Researcher: The target is a putative restriction endonuclease domain-containing protein: MITTLSTENLPLVLQLSPAIAITDEQFFALCQLNRDYCLERNAKGELLIMSPTDLETGNRNAKLTQQLANWTDEDVSGIGFDSSTGFKLPNGANRSPDAAWMTLEKWNSLTEDQKIRFAPVCPDFVVEIRSPSDQLQSLQDKLQEYIDNGVKLGWLIDRKNRLVYIYRPQTEVECLENPDTVNGDPILSGFQLQMDKIW

The starting minibinder is: GVRLDLERHGDRATLILDVDGKEDIITAPNNQHNIDAIATLIAQLARDHPQEDRNALADSYRENGISQSVVEYARS

All structures and outcomes here are computed predictions, not experimental measurements.

Would you expect Asp24Leu, in binder strand 3, to destabilise the complex?

Modeller: Yes, it is likely destabilised. Asp24 hydrogen-bonds to the backbone of target Ser17 and Ala19. Leucine's side chain cannot do that, which may explain why this candidate has no reliable placement. The starting sequence remains the working design.

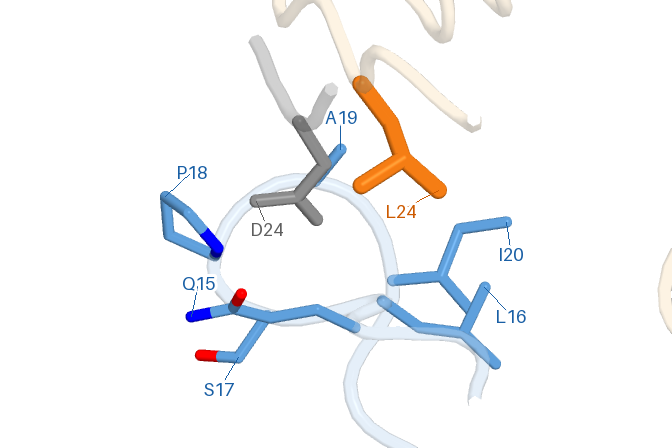
Asp24Leu near target Leu16, Ser17 and Ala19, with the old side chain gray, the new orange and target residues blue. In every panel, a dashed line is a polar contact in that particular model; only those that persist from model to model count as bonds in the text.

Researcher: What is the expected binding outcome of Ile25Ser in strand 3 with Asn34Phe in helix 1?

Modeller: Likely impaired, so neither is kept. Ile25 has no consistent target contact, while binder Asn34 hydrogen-bonds to target Asn9 and the Ser6 backbone. Phenylalanine cannot replace those bonds, but the new arrangement is uncertain and either substitution could be responsible.

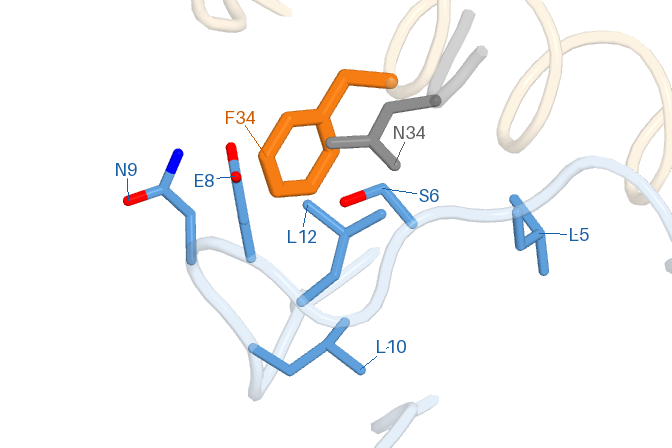
Asn34Phe near target Leu5, Ser6 and Asn9.

Researcher: Estimate whether Ala37Leu, in helix 1, improves, impairs or maintains binding.

Modeller: It likely improves binding greatly. Alanine touches target Leu5, whereas leucine reaches target Ile2 and Tyr37, plausibly burying more hydrophobic surface. Binder Asn34 trades its hydrogen bonds for one to the target's Glu8 backbone, and both it and binder Pro29 now meet target Leu12. This becomes the working design.

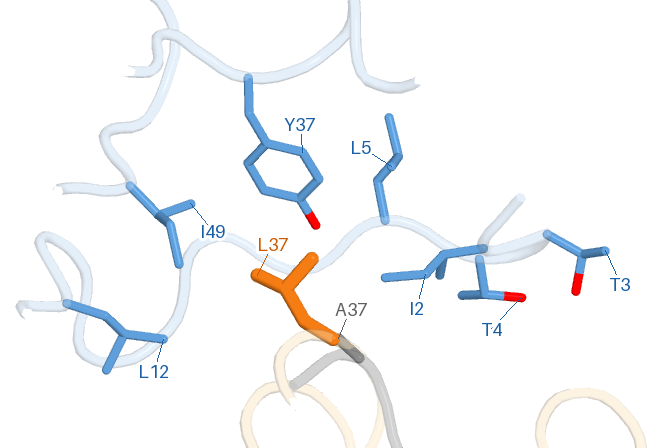
Ala37Leu near target Ile2, Leu5 and Tyr37.

Researcher: How does Lys22Val in strand 3, together with Leu37Ile, fare against that design?

Modeller: About equally in the prediction, and neither is adopted. Valine keeps lysine's contacts with target Pro18 and Ala19. Isoleucine retains target Tyr37 but loses Ile2, and binder Asp24 loses its bonds to the target backbone. The contacts don't explain why these losses are tolerated.

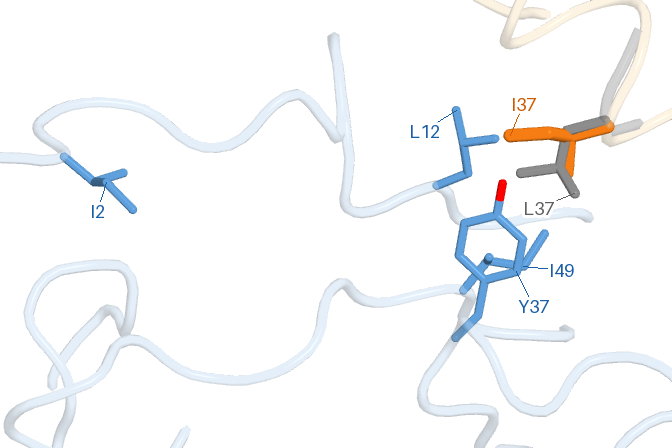
Leu37Ile near target Ile2 and Tyr37.

Researcher: Would Gln44Tyr, in helix 1, destabilise the complex?

Modeller: Yes, likely severely, so Gln44 stays. Glutamine lies against target Leu30 and Leu33 and hydrogen-bonds to target Asn34. With tyrosine, no dependable binding arrangement emerges. Its rigid ring may be a poor substitute for a flexible amide here.

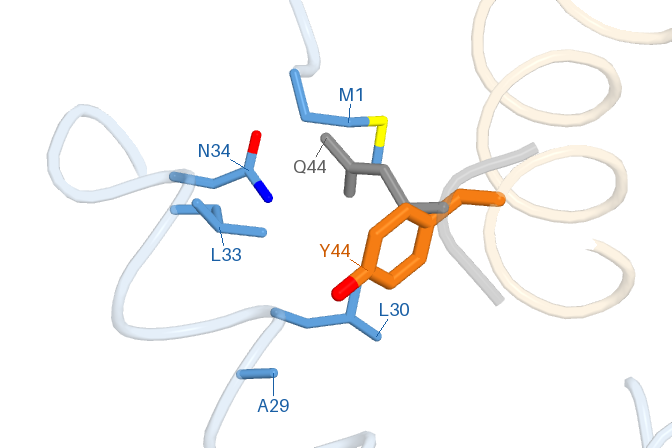
Gln44Tyr near target Leu30, Leu33 and Asn34.

Researcher: Report the expected outcome of Pro29His in strand 3 with Leu37Ile.

Modeller: Binding is likely much impaired relative to the working design, and both are dropped. Histidine keeps proline's contact with target Asn9 but loses Leu12. Isoleucine holds target Ile2 but loses Tyr37, and binder Lys22 leaves target Pro18. Since Leu37Ile is tolerated in the earlier pair, Pro29His is the likelier cause, though nothing isolates it.

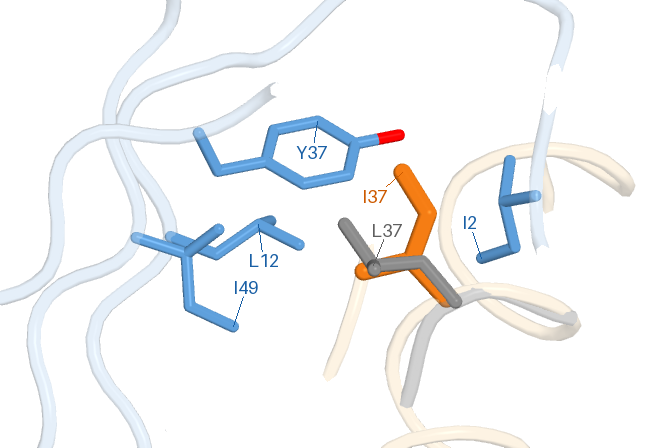
Leu37Ile among target Ile2, Leu12, Tyr37 and Ile49.

Researcher: Do Leu41Ile and Ala46Leu, both in helix 1, improve, impair or maintain binding?

Modeller: They likely improve it, and both join the working design. Ile41 keeps leucine's contact with target Ile49 and adds Leu30. Leu46 reaches target Ile20, where alanine has no steady partner, although binder Val19 loses Ile20 and binder Thr40 loses target Ile2. Better hydrophobic fit is plausible, but the credit belongs to the pair.

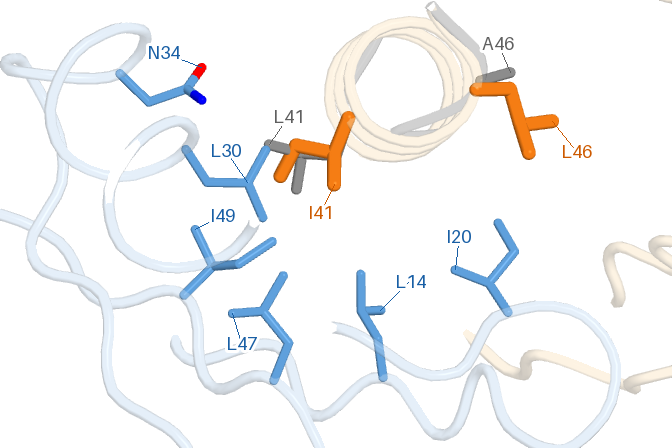
Leu41Ile and Ala46Leu near target Ile20, Leu30 and Ile49.

Researcher: Briefly, how does His33Asn in helix 1 fare?

Modeller: It is predicted to fare about equally, so His33 stays. Histidine rests on target Ser6, while asparagine only grazes target Thr4 and Ser6. A new hydrogen bond from binder Asn31 to target Glu8 may compensate.

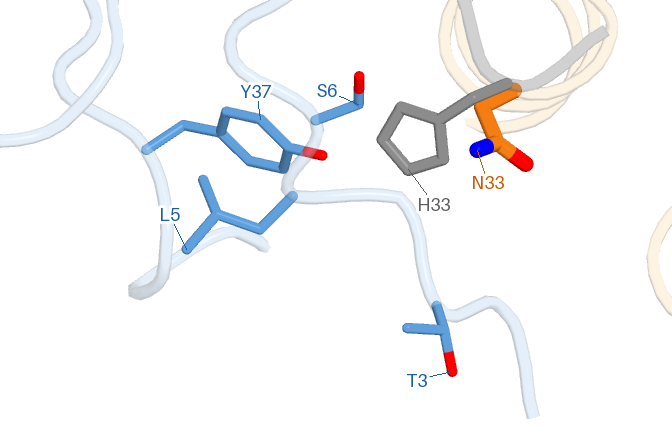
His33Asn near target Ser6 and Tyr37.

Researcher: Would you expect Val19Arg in strand 2, with Gln44Met, to destabilise the complex?

Modeller: Yes, likely by a wide margin, and neither is retained. The candidate cannot be placed with confidence. Arginine brings bulk and charge where valine touches target Ala19, and methionine lacks the amide that bonds to target Asn34. Either could matter.

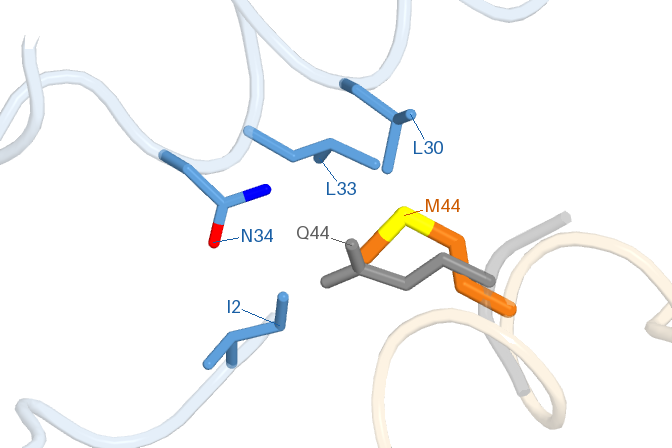
Gln44Met near target Leu30, Leu33 and Asn34.

Researcher: What outcome is expected for Gln44Gly?

Modeller: Binding is likely far weaker than the working design's, so it is set aside. Glycine loses glutamine's contacts with target Leu30, Leu33 and Asn34, and binder Leu45 also loses target Leu30. Besides removing the side chain, glycine may loosen the helix.

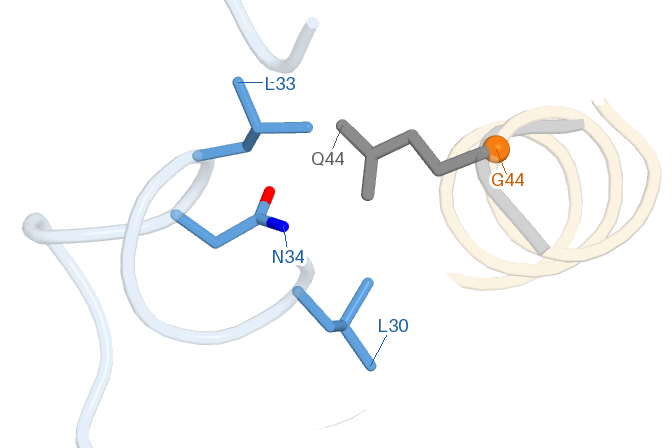
Gln44Gly beside target Leu30, Leu33 and Asn34.

Researcher: Estimate the effect of Asp24Ser on binding.

Modeller: It likely improves binding and is carried forward. Serine gives up some of aspartate's packing but keeps the hydrogen bonds to the backbone of target Ser17 and Ala19, adding one to that of Leu16. Binder Ile26 also gains target Leu14. Given the leucine result, this target loop seems to prefer a small hydrogen-bonding partner.

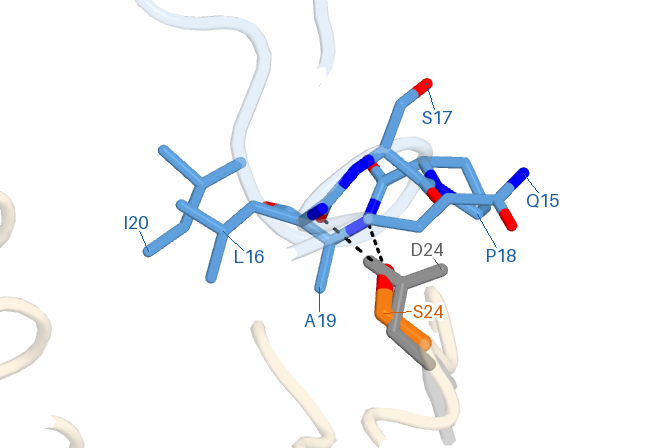
Asp24Ser near target Leu16, Ser17 and Ala19.

Researcher: How does Thr27Ser in strand 3, with Asn34Leu, compare with that design?

Modeller: Predicted binding is about equal, so neither is kept. Threonine and serine both just brush target Val13. Leucine loses asparagine's bond to the target's Glu8 backbone but lies against target Asn9, Leu10 and Leu12, perhaps exchanging polar contact for packing. Elsewhere, binder Ile41 gains target Leu47, while binder Ile26 and His33 lose target Leu14 and Ser6, respectively.

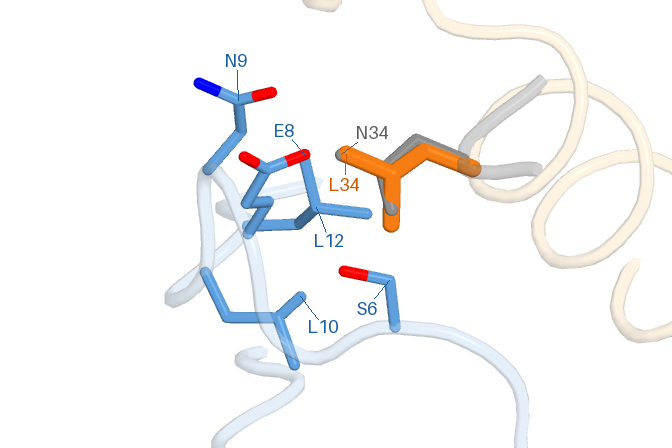
Asn34Leu near target Glu8, Asn9, Leu10 and Leu12.

Researcher: Would Asn31Tyr, in the loop before helix 1, destabilise the complex?

Modeller: No, stability likely stays the same. A hydrogen bond to target Asn9 gives way to packing against that residue, apparently an even trade. The working design keeps Asn31.

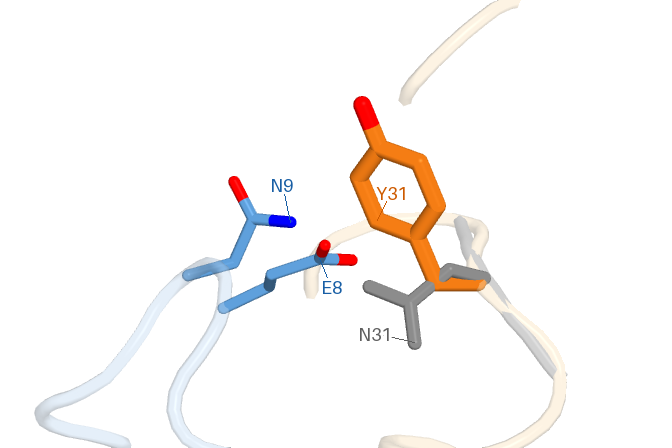
Asn31Tyr near target Glu8 and Asn9.

Researcher: Report the expected outcome of Ser69Asp in helix 3.

Modeller: Likely comparable to the working design, which is unchanged. Serine scarcely reaches target Met1 and aspartate has no lasting contact, suggesting a peripheral position.

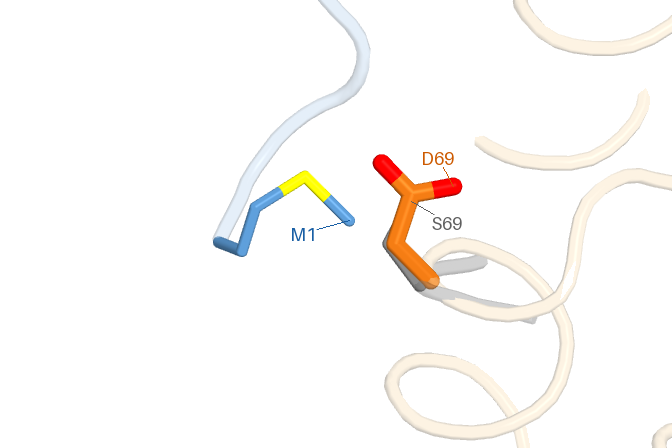
Ser69Asp with target Met1.

Researcher: Does Gln44Tyr improve, impair or maintain binding in the current working design?

Modeller: It likely impairs binding, so glutamine stays. Here tyrosine does settle against target Ala29, Leu30 and Leu33, but the hydrogen bond to target Asn34 is gone. Extra packing apparently cannot make up for it.

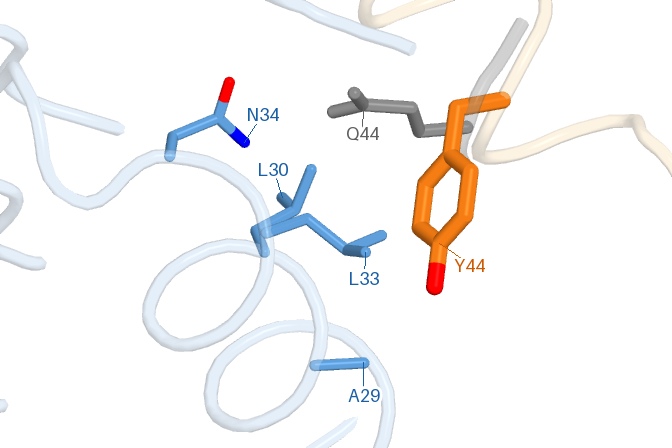
Gln44Tyr near target Ala29, Leu30, Leu33 and Asn34.

Researcher: How does Ile26Met in strand 3 fare?

Modeller: About equally, as modelled, and it is not adopted. Methionine keeps isoleucine's contact with target Leu14 and extends to Gln15 and Leu16. Binder Ile41 gains target Leu47 while binder Leu37 loses target Ile49, so the changes may cancel.

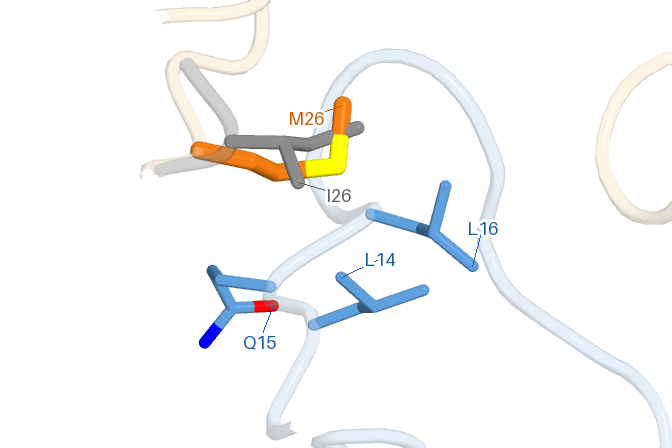
Ile26Met near target Leu14, Gln15 and Leu16.

Researcher: Would Arg12Glu in strand 2, with His33Phe, destabilise the complex?

Modeller: No, stability is likely similar, and neither is carried forward. Binder position 12 has no steady target contact either way. Histidine hydrogen-bonds to target Tyr37 and the Thr4 backbone, whereas phenylalanine simply rests against Tyr37, where aromatic packing may compensate. Binder Asn34 shifts its bond from the backbone of target Glu8 to that of Asn9.

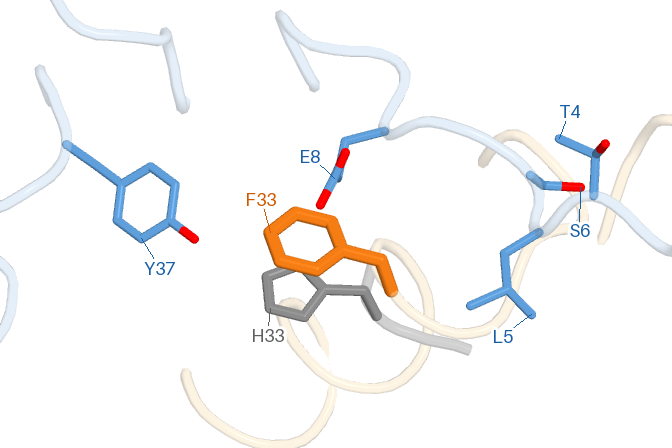
His33Phe near target Thr4, Ser6 and Tyr37.

Researcher: What is the expected outcome of Lys22Tyr?

Modeller: Likely comparable, so Lys22 stays. Both side chains lean on target Pro18, suggesting that this contact needs no positive charge.

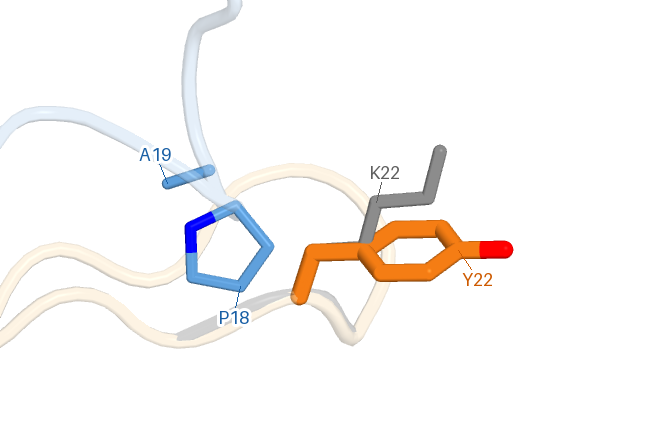
Lys22Tyr near target Pro18 and Ala19.

Researcher: Which candidate ranks best overall?

Modeller: The one carrying Asp24Ser, Ala37Leu, Leu41Ile and Ala46Leu. It has a confidently modelled interface and is predicted to bind far better than the start: GVRLDLERHGDRATLILDVDGKESIITAPNNQHNIDLIATIIAQLLRDHPQEDRNALADSYRENGISQSVVEYARS

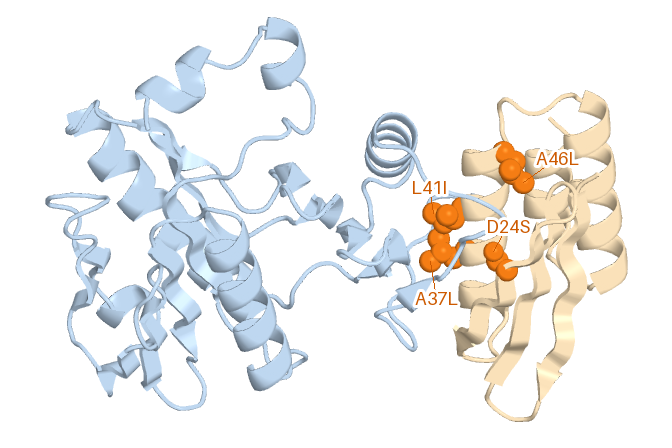
The final complex, with the target pale blue, the binder pale orange and side chains differing from the start as orange spheres.

Researcher: What does this target want from a binder?

Modeller: The predictions favor a hydrophobic face on helix 1: Leu37 against target Tyr37 and Ile49, and the Ile41 and Leu46 pair against target Leu30 and Ile20. Binder Ile38, Ile42 and Leu45 extend that face, though no candidate varies them. They also favor two polar anchors: a small serine at 24 bonding to the target's loop backbone, and glutamine at 44 bonding to target Asn34.

Binder positions 22, 26, 31, 33 and 69 appear to tolerate the alternatives tried. The predictions argue against leucine at 24, alanine at 37, and tyrosine or glycine at 44. Val19Arg, Ile25Ser, Pro29His, Asn34Phe and Gln44Met also warrant caution, although each appears only alongside another substitution.